Design review: an antibody Fv against an ArsR-family transcriptional regulator from Halomicrobium

The target is a transcriptional regulator of the ArsR family from Halomicrobium; the chain used here may be one domain of it.

Target sequence: MSQSQPAPERQDSNRIYHVLSNKHAREILRQIATDSKTIQDLTAVCSASRVTIYRQLDRLQEAGLVSTQMSYDPDGHHRRTYRARHAEITIAVGHEGLTVDIDHRCQ

Starting antibody, heavy chain (HC) and light chain (LC), each numbered sequentially: VH: QVQLQESGPGLVKPSETLSLTCTVSGGLDSDAYYSWIRQPPGKGLEWIGYIYVFGNKYYNPSLKSRVTISVDTSKKQFSLKLSSVTAADTAVYYCARFDDDDDDTLTEIWGQGTMVTVSS VL: QSALTQPASVSGSPGQSITISCTGTSSDNGDIDVVSWYQQHPGKAPKFMIYDVSKRPSGVSNRFSGSKSGNTASLTISGLQAEDEADYYCSSYVIGSDGAFGGGTKLTVL

The predicted pose of the binder on its target:
């Protein structure tokens, strides 16, 4: 294994670590924290390319930190919007190593 | 430099499963997407699907019922299985890696391709 | 599912500029959010030339440029050279939906 992959047991719990280590993923979360946004909205405010934004949104959805839905413009056009799922993430360092818990019941 | 190499049988019988492996020098990167693309002789390119190492998969809807893409990080490989093949599945098959970094620089690296013929 | 339409062929003389179009099938919303362009010489794997409509990967000549207007993306090759003779493909890619390649355009340099 050439990369620092976690042990098999820890791979599912490390999904959150991997996505949050990316600066563009963190910027996207900041931008959608209170209001949903489209890709067009995000490309206007984030420094990342559209391809990068699509990829980070996919990773954020897989980690359970972003949800998506279709909405309609007043003109009747369909567009996909992205909203942060509020969560409390707890990282603990103990004698069994690192643990990560995510709790969506905050607020 | 990362290199990709396709391997597998060049000849597959109709109704059987086409099985290919792509070996990635240096191993699979957790921040990259790994794709299969094909090109029938004399025709254009067709996406088959892609996989993200943490499990996100996407398959071309026209092929989705017959396609499985999987990874084996310990062997530095990702693979394609395409079931129930017909002569229409005869093509050059390419594997590819899409990589982005924190500087928003994209790289895309393709294997050289391998010809698979579906014939009795 | 043919999402992207390209002309079958284009031609130009050395030193000229040429443009290859790639048109999506949808309405005023534009299905072409993300467009890449590939160059393929005979017997070779495609080479990644343009991504995100207009960005060039490292090592790609600035003679190659991309743009989009409405539902049509364009690849422009300036200062046409003999080695530019190849097949060119556009591709659209939106995670969670269909990826597609255009049918390809054969560029002939006269």
């Amino acid at each position: 294994m050439s990369q620092s992959q976690p042990a098999p047991e820890r791979q599912d719990s490390n999904r959150i670590y991997h996505v949050l280590s990316n600066k563009h993923a963190r910027e996207i979360l900041r931008q959608i924290a209170t209001d949903s946004k489209t890709i067009q909205d995000l490309t206007a405010v984030c420094s990342a390319s559209r391809v990068t934004i699509y990829r980070q949104l996919d990773r954020l959805q897989e980690a359970g930190l972003v949800s998506t839905q279709m909405s309609y413009d007043p003109d009747g056009h369909h567009r996909r919007t992205y909203r942060a799922r509020h969560a409390e993430i707890t990282i603990a360092v103990g004698h069994e190593g690192l643990t990560v818990d995510i709790d969506h019941r905050c607020q | 430099q990362v290199q990709l190499q396709e391997s597998g049988p060049g000849l597959v019988k109709p109704s059987e499963t086409l099985s290919l492996t792509c070996t990635v020098s240096g191993g699979l990167d957790s921040d990259a997407y790994y794709s299969w693309i094909r090109q029938p002789p004399g025709k254009g390119l067709e996406w088959i699907g892609y996989i993200y190492v943490f499990g996100n998969k996407y398959y071309n809807p026209s092929l989705k019922s017959r396609v499985t893409i999987s990874v084996d990080t310990s062997k530095k490989q990702f693979s394609l299985k395409l079931s129930s093949v017909t002569a229409a599945d005869t093509a050059v098959y390419y594997c590819a890696r899409f990589d982005d970094d924190d500087d928003d620089t994209l790289t895309e690296i393709w294997g050289q391709g391998t010809m698979v013929t579906v014939s009795s | 599912q043919s999402a992207l339409t390209q002309p079958a062929s284009v031609s130009g003389s050395p030193g000229q500029s040429i443009t290859i179009s790639c048109t999506g099938t949808s309405s005023d919303n534009g299905d072409i959010d993300v467009v890449s362009w590939y160059q393929q010489h005979p017997g070779k794997a495609p080479k990644f030339m343009i991504y995100d409509v207009s960005k060039r990967p490292s090592g790609v000549s600035n003679r190659f440029s991309g743009s989009k207007s409405g539902n049509t993306a364009s690849l422009t090759i300036s200062g046409l050279q003999a080695e530019d003779e190849a097949d060119y493909y556009c591709s659209s890619y939106v995670i969670g939906s269909d990826g597609a390649f255009g049918g390809g355009t054969k560029l002939t340099v006269l």

The structures and binding effects described here are computed, not measured, and should not be taken as experimental findings.

1. The first variant carries two swaps, HC L28S in CDR-H1 and HC D104F in CDR-H3. The starting design is the reference, and its modelled complex is too uncertain to say what Leu28 or Asp104 touches. Note on L28S with D104F: binding is predicted to go down. The variant's pose is just as uncertain, so no contact explains the drop. In chemical terms, D104F trades a negative charge for a large aromatic ring, while L28S trades a greasy side chain for a small polar one. The two effects cannot be separated, and the reference stays as it was.

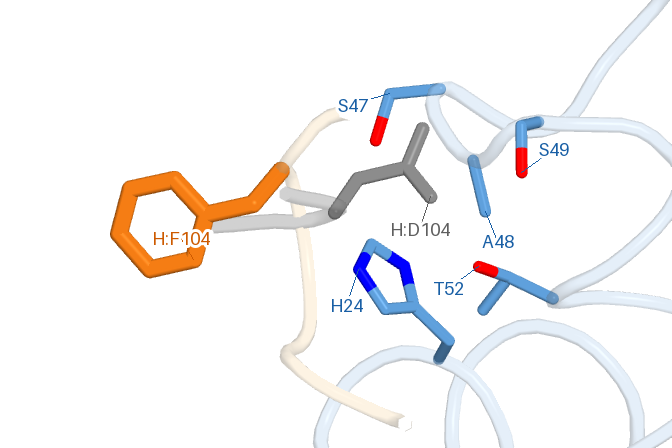
Close-up of HC D104F, with the old side chain in gray, the new one in orange and target residues His24, Ser47, Ala48, Ser49 and Thr52 in blue. The close-ups each come from a single predicted structure, whose polar contacts are dashed; some don't hold up in repeat predictions, and the text doesn't count them.

2. The next variant pairs HC L28A in CDR-H1 with LC V53A in CDR-L2. Both swaps shorten a hydrophobic side chain, and in the reference neither residue has a contact that can be trusted. It seems that L28A with V53A, when placed in the reference, is inconsequential for predicted binding. In the new model neither alanine keeps a steady contact with the target. That fits two positions at the margin of the interface, though the uncertain starting pose keeps this tentative. Neither swap is carried forward.

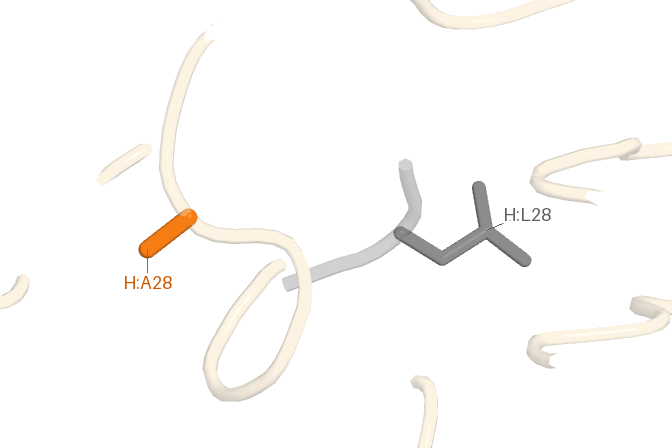
Close-up of HC L28A, with the old binder laid onto the new pose and no target residue close enough to be drawn.

3. Here HC Y52Q in CDR-H2 is combined with LC D52S in CDR-L2. The first replaces an aromatic ring with a polar amide, and the second removes a negative charge. What Tyr52 and Asp52 touch in the reference is again unclear. The Y52Q and D52S variant is predicted to bind the target less strongly than the reference. Its own pose cannot be relied on either, so the contacts do not say why, or which swap matters more. The reference is unchanged.

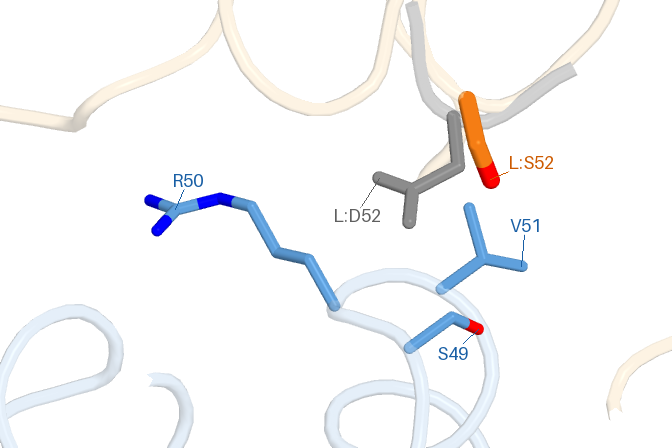
Close-up of LC D52S beside target residues Ser49, Arg50 and Val51.

4. Both swaps in this variant fall in CDR-H1: HC G27N and HC Y33E. The first gives a bare glycine a polar side chain, and the second puts a carboxylate where a tyrosine was. Neither old residue has a dependable contact in the reference. Here's what G27N with Y33E does to this binder: it raises predicted affinity by a large margin. Glu33 now forms a salt bridge with target Arg55, while Asn27 has no steady contact. The new charge pair is a likely contributor, since tyrosine could not supply it, but G27N was never tested alone. Both swaps are carried forward in a new reference.

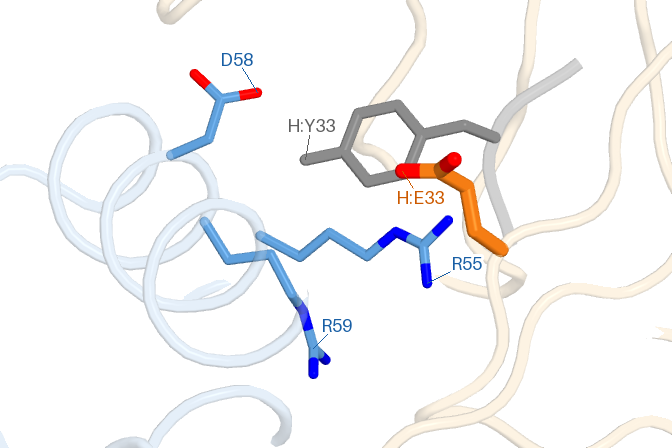
Close-up of HC Y33E beside target residues Arg55, Asp58 and Arg59.

5. The next pair is HC D101E in CDR-H3 and LC Y93E in CDR-L3. In the reference, Asp101 is closely engaged: its side chain hydrogen-bonds to target Ser49 and Thr52 and to the backbone of Ser49, its backbone hydrogen-bonds to His24 and Thr52, and it lies against Ala48 and Ser49. LC Tyr93 rests on target Tyr54. Note on D101E with Y93E: binding is predicted to go down sharply. The modelled pose is no longer reliable, so no replacement contacts can be read. A likely reason is that glutamate is longer than aspartate and lacks tyrosine's aromatic surface, so neither replacement suits its site. The reference stands.

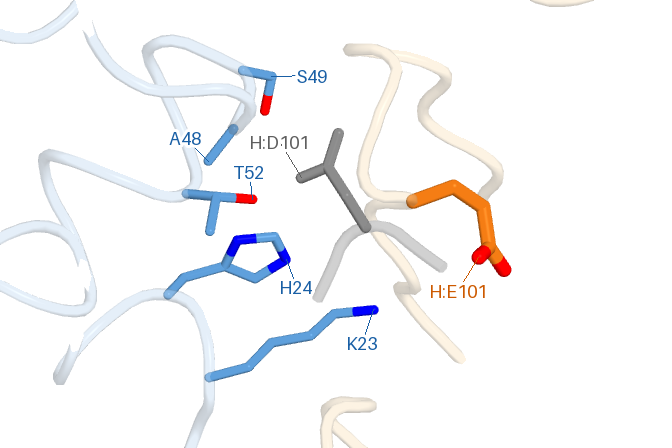
Close-up of HC D101E beside target residues Lys23, His24, Ala48, Ser49 and Thr52.

6. This variant has two light-chain swaps, D28Q in CDR-L1 and Y93A in CDR-L3. In the reference, Asp28 makes only slight contact with target His77 and His78, and Tyr93 sits against Tyr54. It seems that D28Q with Y93A, when placed in the reference, is unfavorable to predicted binding. Gln28 finds no steady partner, and Ala93 just reaches Arg55. The pose also shifts: HC Asp31 gives up its salt bridge with Arg59 and moves against Lys23, HC Ser30 loses a backbone hydrogen bond to Arg59, and HC Tyr52 gains a hydrogen bond to Gln56. Loss of the aromatic surface at LC 93 probably contributes. Neither swap is kept.

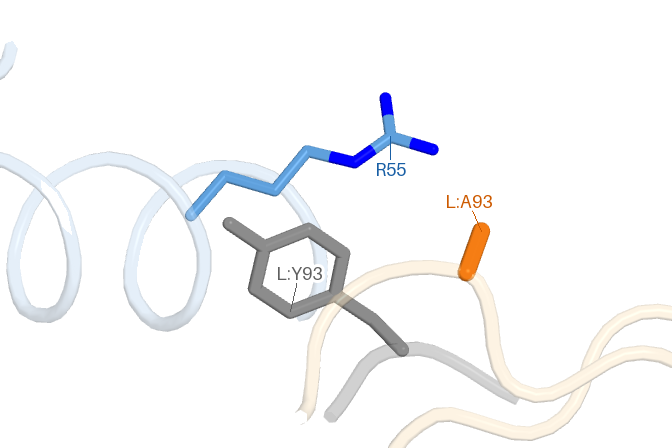
Close-up of LC Y93A beside target residue Arg55, with the old binder laid onto the new pose.

7. Two CDR-L3 residues change together, LC Y93I and LC I95F. In the reference both old side chains rest on target Tyr54. The Y93I and I95F variant is predicted to bind the target less strongly than the reference. Ile93 now leans on Val51 instead, while Phe95 keeps Tyr54 and adds Ile39. Elsewhere, LC Asp33 loses its packing against Arg50. Moving the aromatic ring from 93 to 95 keeps a hydrophobic surface but does not appear to make up for the tyrosine, although the pairing hides each swap's share. The reference remains.

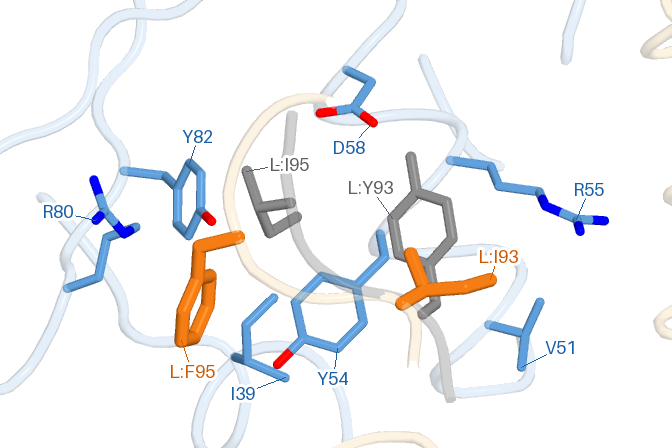
Close-up of LC Y93I and LC I95F, with target residues including Val51, Tyr54, Arg55 and Arg80.

8. HC F54L in CDR-H2 is joined by LC D33R in CDR-L1. In the reference, Phe54 lies against target Asn14 and His18. Asp33 forms a salt bridge with Arg50, packs against it, and adds a backbone hydrogen bond to the same residue. Here's what F54L with D33R does to this binder: it lowers predicted affinity. Leu54 makes only light contact with His18 and Ser21. Arg33 rests on Tyr54 but comes close to Arg80, and the pose shifts. Reversing the charge at LC 33 probably hurts, since it trades an attraction to one arginine for repulsion from another. The reference is kept.

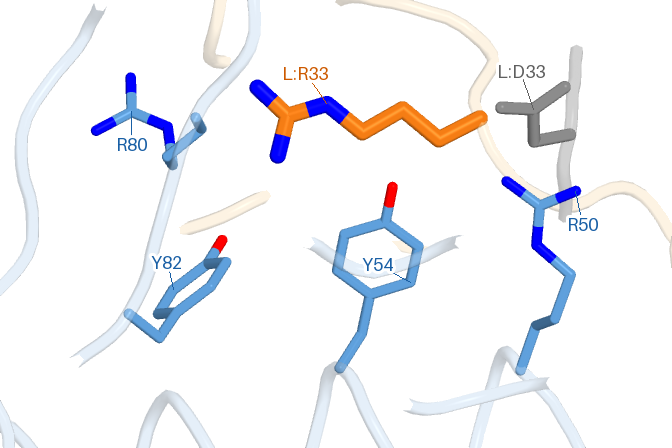
Close-up of LC D33R beside target residues Arg50, Tyr54, Arg80 and Tyr82.

9. A single swap follows, HC F54E in CDR-H2, at the position where phenylalanine packs on target Asn14 and His18. Note on F54E: binding is predicted to go up. Glu54 still covers Asn14 and His18, reaches Arg15 as well, forms a salt bridge with Arg59, and makes a backbone hydrogen bond to Asn14. With no other swap present, the gain belongs to this one, and the likely reason is the added negative charge beside a basic residue. F54E joins the reference.

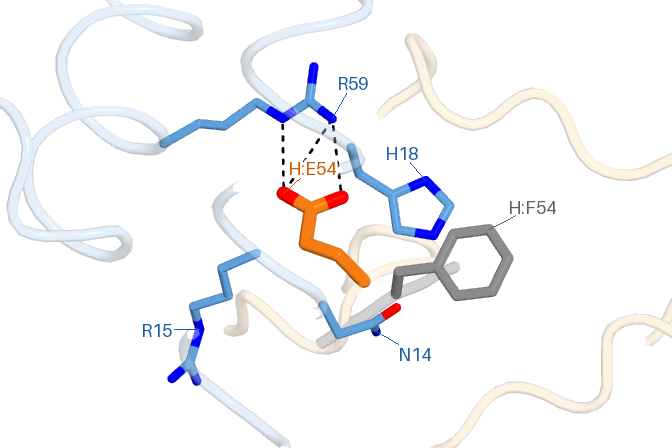
Close-up of HC F54E beside target residues Asn14, Arg15, His18 and Arg59.

10. The next variant combines LC V34R in CDR-L1 with LC Y51E, a framework position. In the reference, Val34 packs against target Arg50 and Tyr54, and Tyr51 sits on Ser49. It seems that V34R with Y51E, when placed in the reference, is strongly unfavorable to predicted binding. No dependable pose remains, so the new contacts are unknown. One plausible cause is that V34R puts a long, positive side chain where a compact, neutral one lay against Arg50. Y51E may add to the damage. Neither is carried forward.

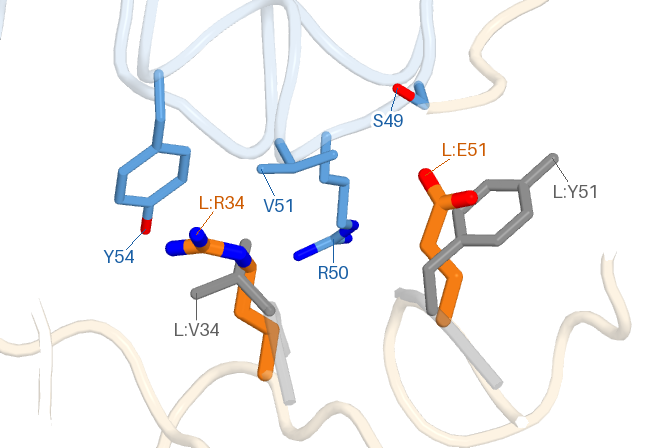
Close-up of LC V34R and LC Y51E laid onto the earlier design's pose, with target residues Ser49, Arg50, Val51 and Tyr54.

11. Here HC S30Q in CDR-H1 comes with LC D52K in CDR-L2. In the reference, Ser30 lies against target His18 and makes a backbone hydrogen bond to Arg59. Asp52 packs on Ser49 and Arg50, and its side chain hydrogen-bonds to the backbone of Arg50 and Val51. The S30Q and D52K variant is predicted to bind the target far less strongly than the reference. Again the pose cannot be trusted. Placing a lysine near Arg50 is a likely source of repulsion, though the larger side chain at HC 30 could also matter. The reference holds.

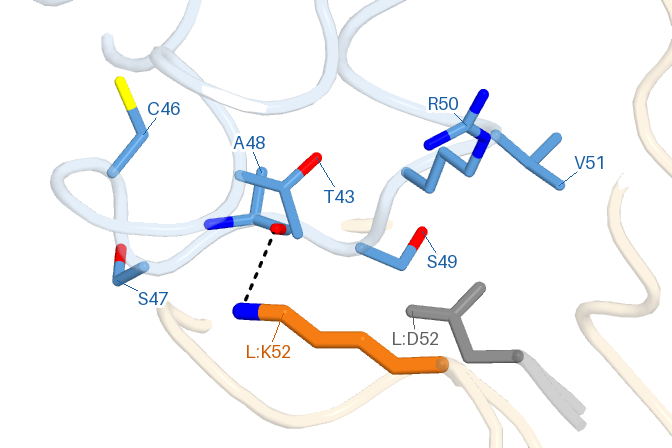
Close-up of LC D52K, with target residues including Ser47, Ser49, Arg50 and Val51.

12. This variant joins HC F98L in CDR-H3 to LC V34T in CDR-L1. In the reference, Phe98 packs on target Arg55, and Val34 on Arg50 and Tyr54. Here's what F98L with V34T does to this binder: it raises predicted affinity. Leu98 retains only a light touch on Val51, whereas Thr34 keeps Arg50 and Tyr54 and adds Val51. Around them, HC Tyr50 moves onto Arg55 and HC Asn56 onto Arg59, while Tyr50 loses a hydrogen bond to Asp58. Threonine is close to valine in size, which may explain why it fits, but the gain cannot be assigned to either swap. Both enter the reference.

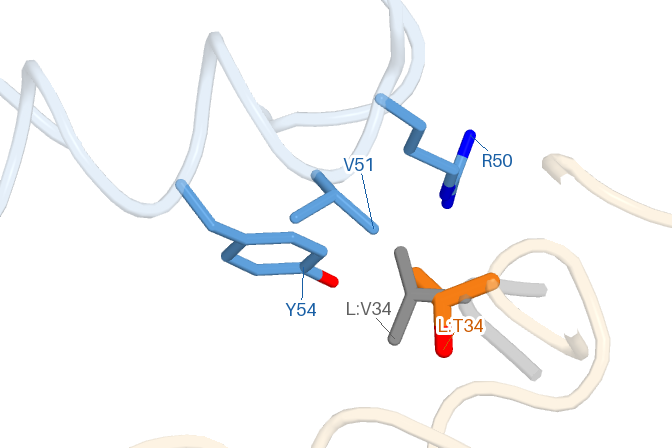
Close-up of LC V34T beside target residues Arg50, Val51 and Tyr54.

13. HC D104H in CDR-H3 is paired with LC Y93I in CDR-L3. In the reference, Asp104 forms a salt bridge with target Lys23 and also packs on and hydrogen-bonds to His24 and Ser47. Tyr93 lies against Tyr54 and Arg55. Note on D104H with Y93I: binding is predicted to go down. His104 does find hydrogen bonds, mostly to the target backbone around Ser47, but the salt bridge is gone. Ile93 keeps Arg55 and trades Tyr54 for Val51, and the pose shifts. Losing the negative charge beside Lys23 is a likely part of the cost. The reference is unchanged.

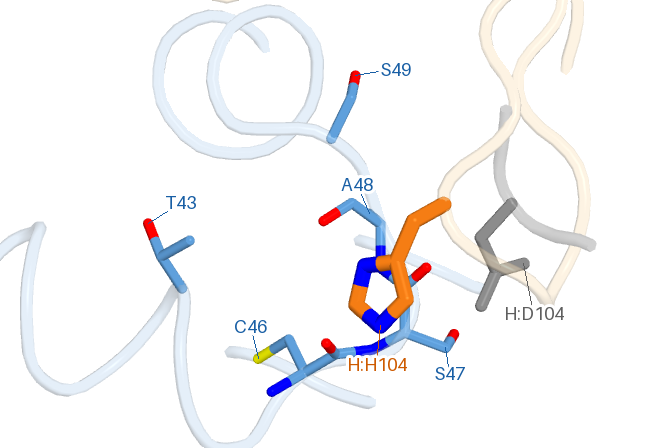
Close-up of HC D104H, with the old binder laid onto the new pose and target residues including Cys46, Ser47 and Ala48.

14. Two heavy-chain swaps come next, V53Y in CDR-H2 and D100N in CDR-H3. In the reference, Val53 only grazes target His18, while Asp100 hydrogen-bonds to His24 and Thr52 and packs on Thr52. It seems that V53Y with D100N, when placed in the reference, is strongly unfavorable to predicted binding. Tyr53 gains fuller contact with His18, and Asn100 keeps Thr52 but loses His24. HC Asp104 also stops packing on His24, and LC Tyr93 leaves Arg55. The lost charge at HC 100 may contribute, yet these modest changes do not fully account for so large a drop. The reference stays.

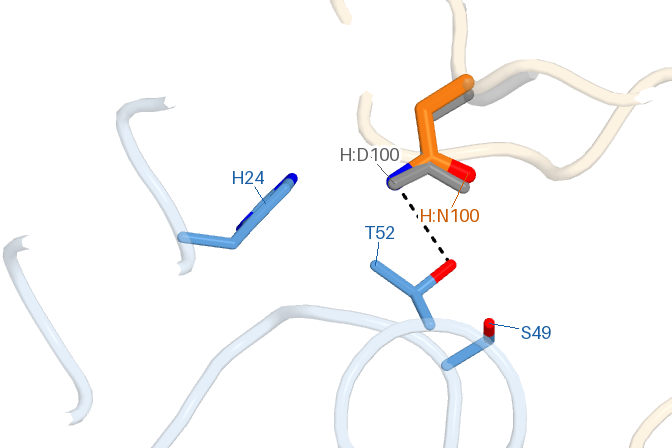
Close-up of HC D100N beside target residues His24, Ser49 and Thr52.

15. This variant changes neighbors in CDR-L1, LC D31Y and LC I32E. In the reference, Asp31 forms a salt bridge with target Arg50, hydrogen-bonds to Tyr54 and packs on both; Ile32 has no steady contact. The D31Y and I32E variant is predicted to bind the target about as strongly as the reference. Neither new side chain holds a steady contact. Meanwhile HC Asp31 gains a salt bridge with Arg59, and HC Tyr50 exchanges its packing on Arg55 for a hydrogen bond to Asp58. The new heavy-chain contacts may offset the lost light-chain ones. The swaps are not adopted.

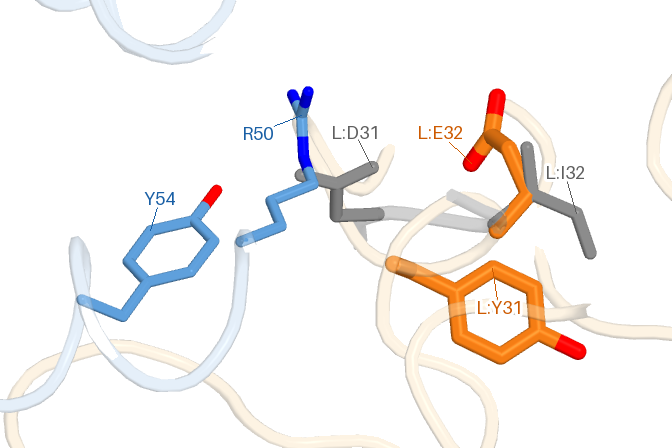
Close-up of LC D31Y and LC I32E beside target residues Arg50 and Tyr54.

The overall best is therefore the variant from paragraph 12, carrying HC G27N, Y33E, F54E and F98L with LC V34T. It is predicted to bind far better than the starting design, in a pose modelled with confidence.

Final design: VH: QVQLQESGPGLVKPSETLSLTCTVSGNLDSDAEYSWIRQPPGKGLEWIGYIYVEGNKYYNPSLKSRVTISVDTSKKQFSLKLSSVTAADTAVYYCARLDDDDDDTLTEIWGQGTMVTVSS VL: QSALTQPASVSGSPGQSITISCTGTSSDNGDIDTVSWYQQHPGKAPKFMIYDVSKRPSGVSNRFSGSKSGNTASLTISGLQAEDEADYYCSSYVIGSDGAFGGGTKLTVL

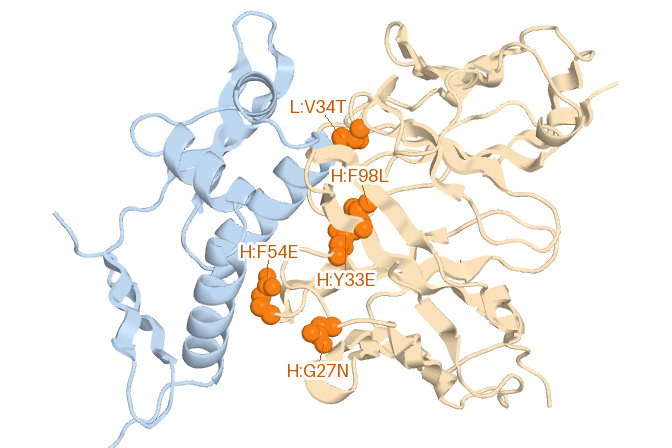
The whole final complex, with the target in pale blue, the binder in pale orange and the side chains that differ from the start as orange spheres.

What this target wants, as far as the predictions go, is negative charge set against its basic residues. They favor glutamate at HC 33 facing Arg55 and at HC 54 facing Arg59; only the second is supported by a swap tested alone. They also favor keeping aspartate at HC 104 near Lys23, at HC 100 near His24 and Thr52, and at LC 33 and LC 52 near Arg50. Every replacement tried at those four positions scores worse, though always alongside another swap. HC Asp101 also looks sensitive, but it has no listed contact in the final model, so its role is less clear.

Next to the charges, the predictions favor tyrosine at LC 93, against Tyr54 and Arg55: glutamate, alanine and isoleucine all accompany losses there, again never alone. A compact, neutral side chain suits LC 34, where valine and threonine both fit and arginine comes with a collapse. Avoid adding positive charge on the light chain near Arg50 and Arg80. Not every acidic contact is essential, since LC Asp31 can be replaced, together with its neighbor, at no predicted cost. The clearest next step is to test the paired swaps one at a time, starting with HC Y33E and LC V34T.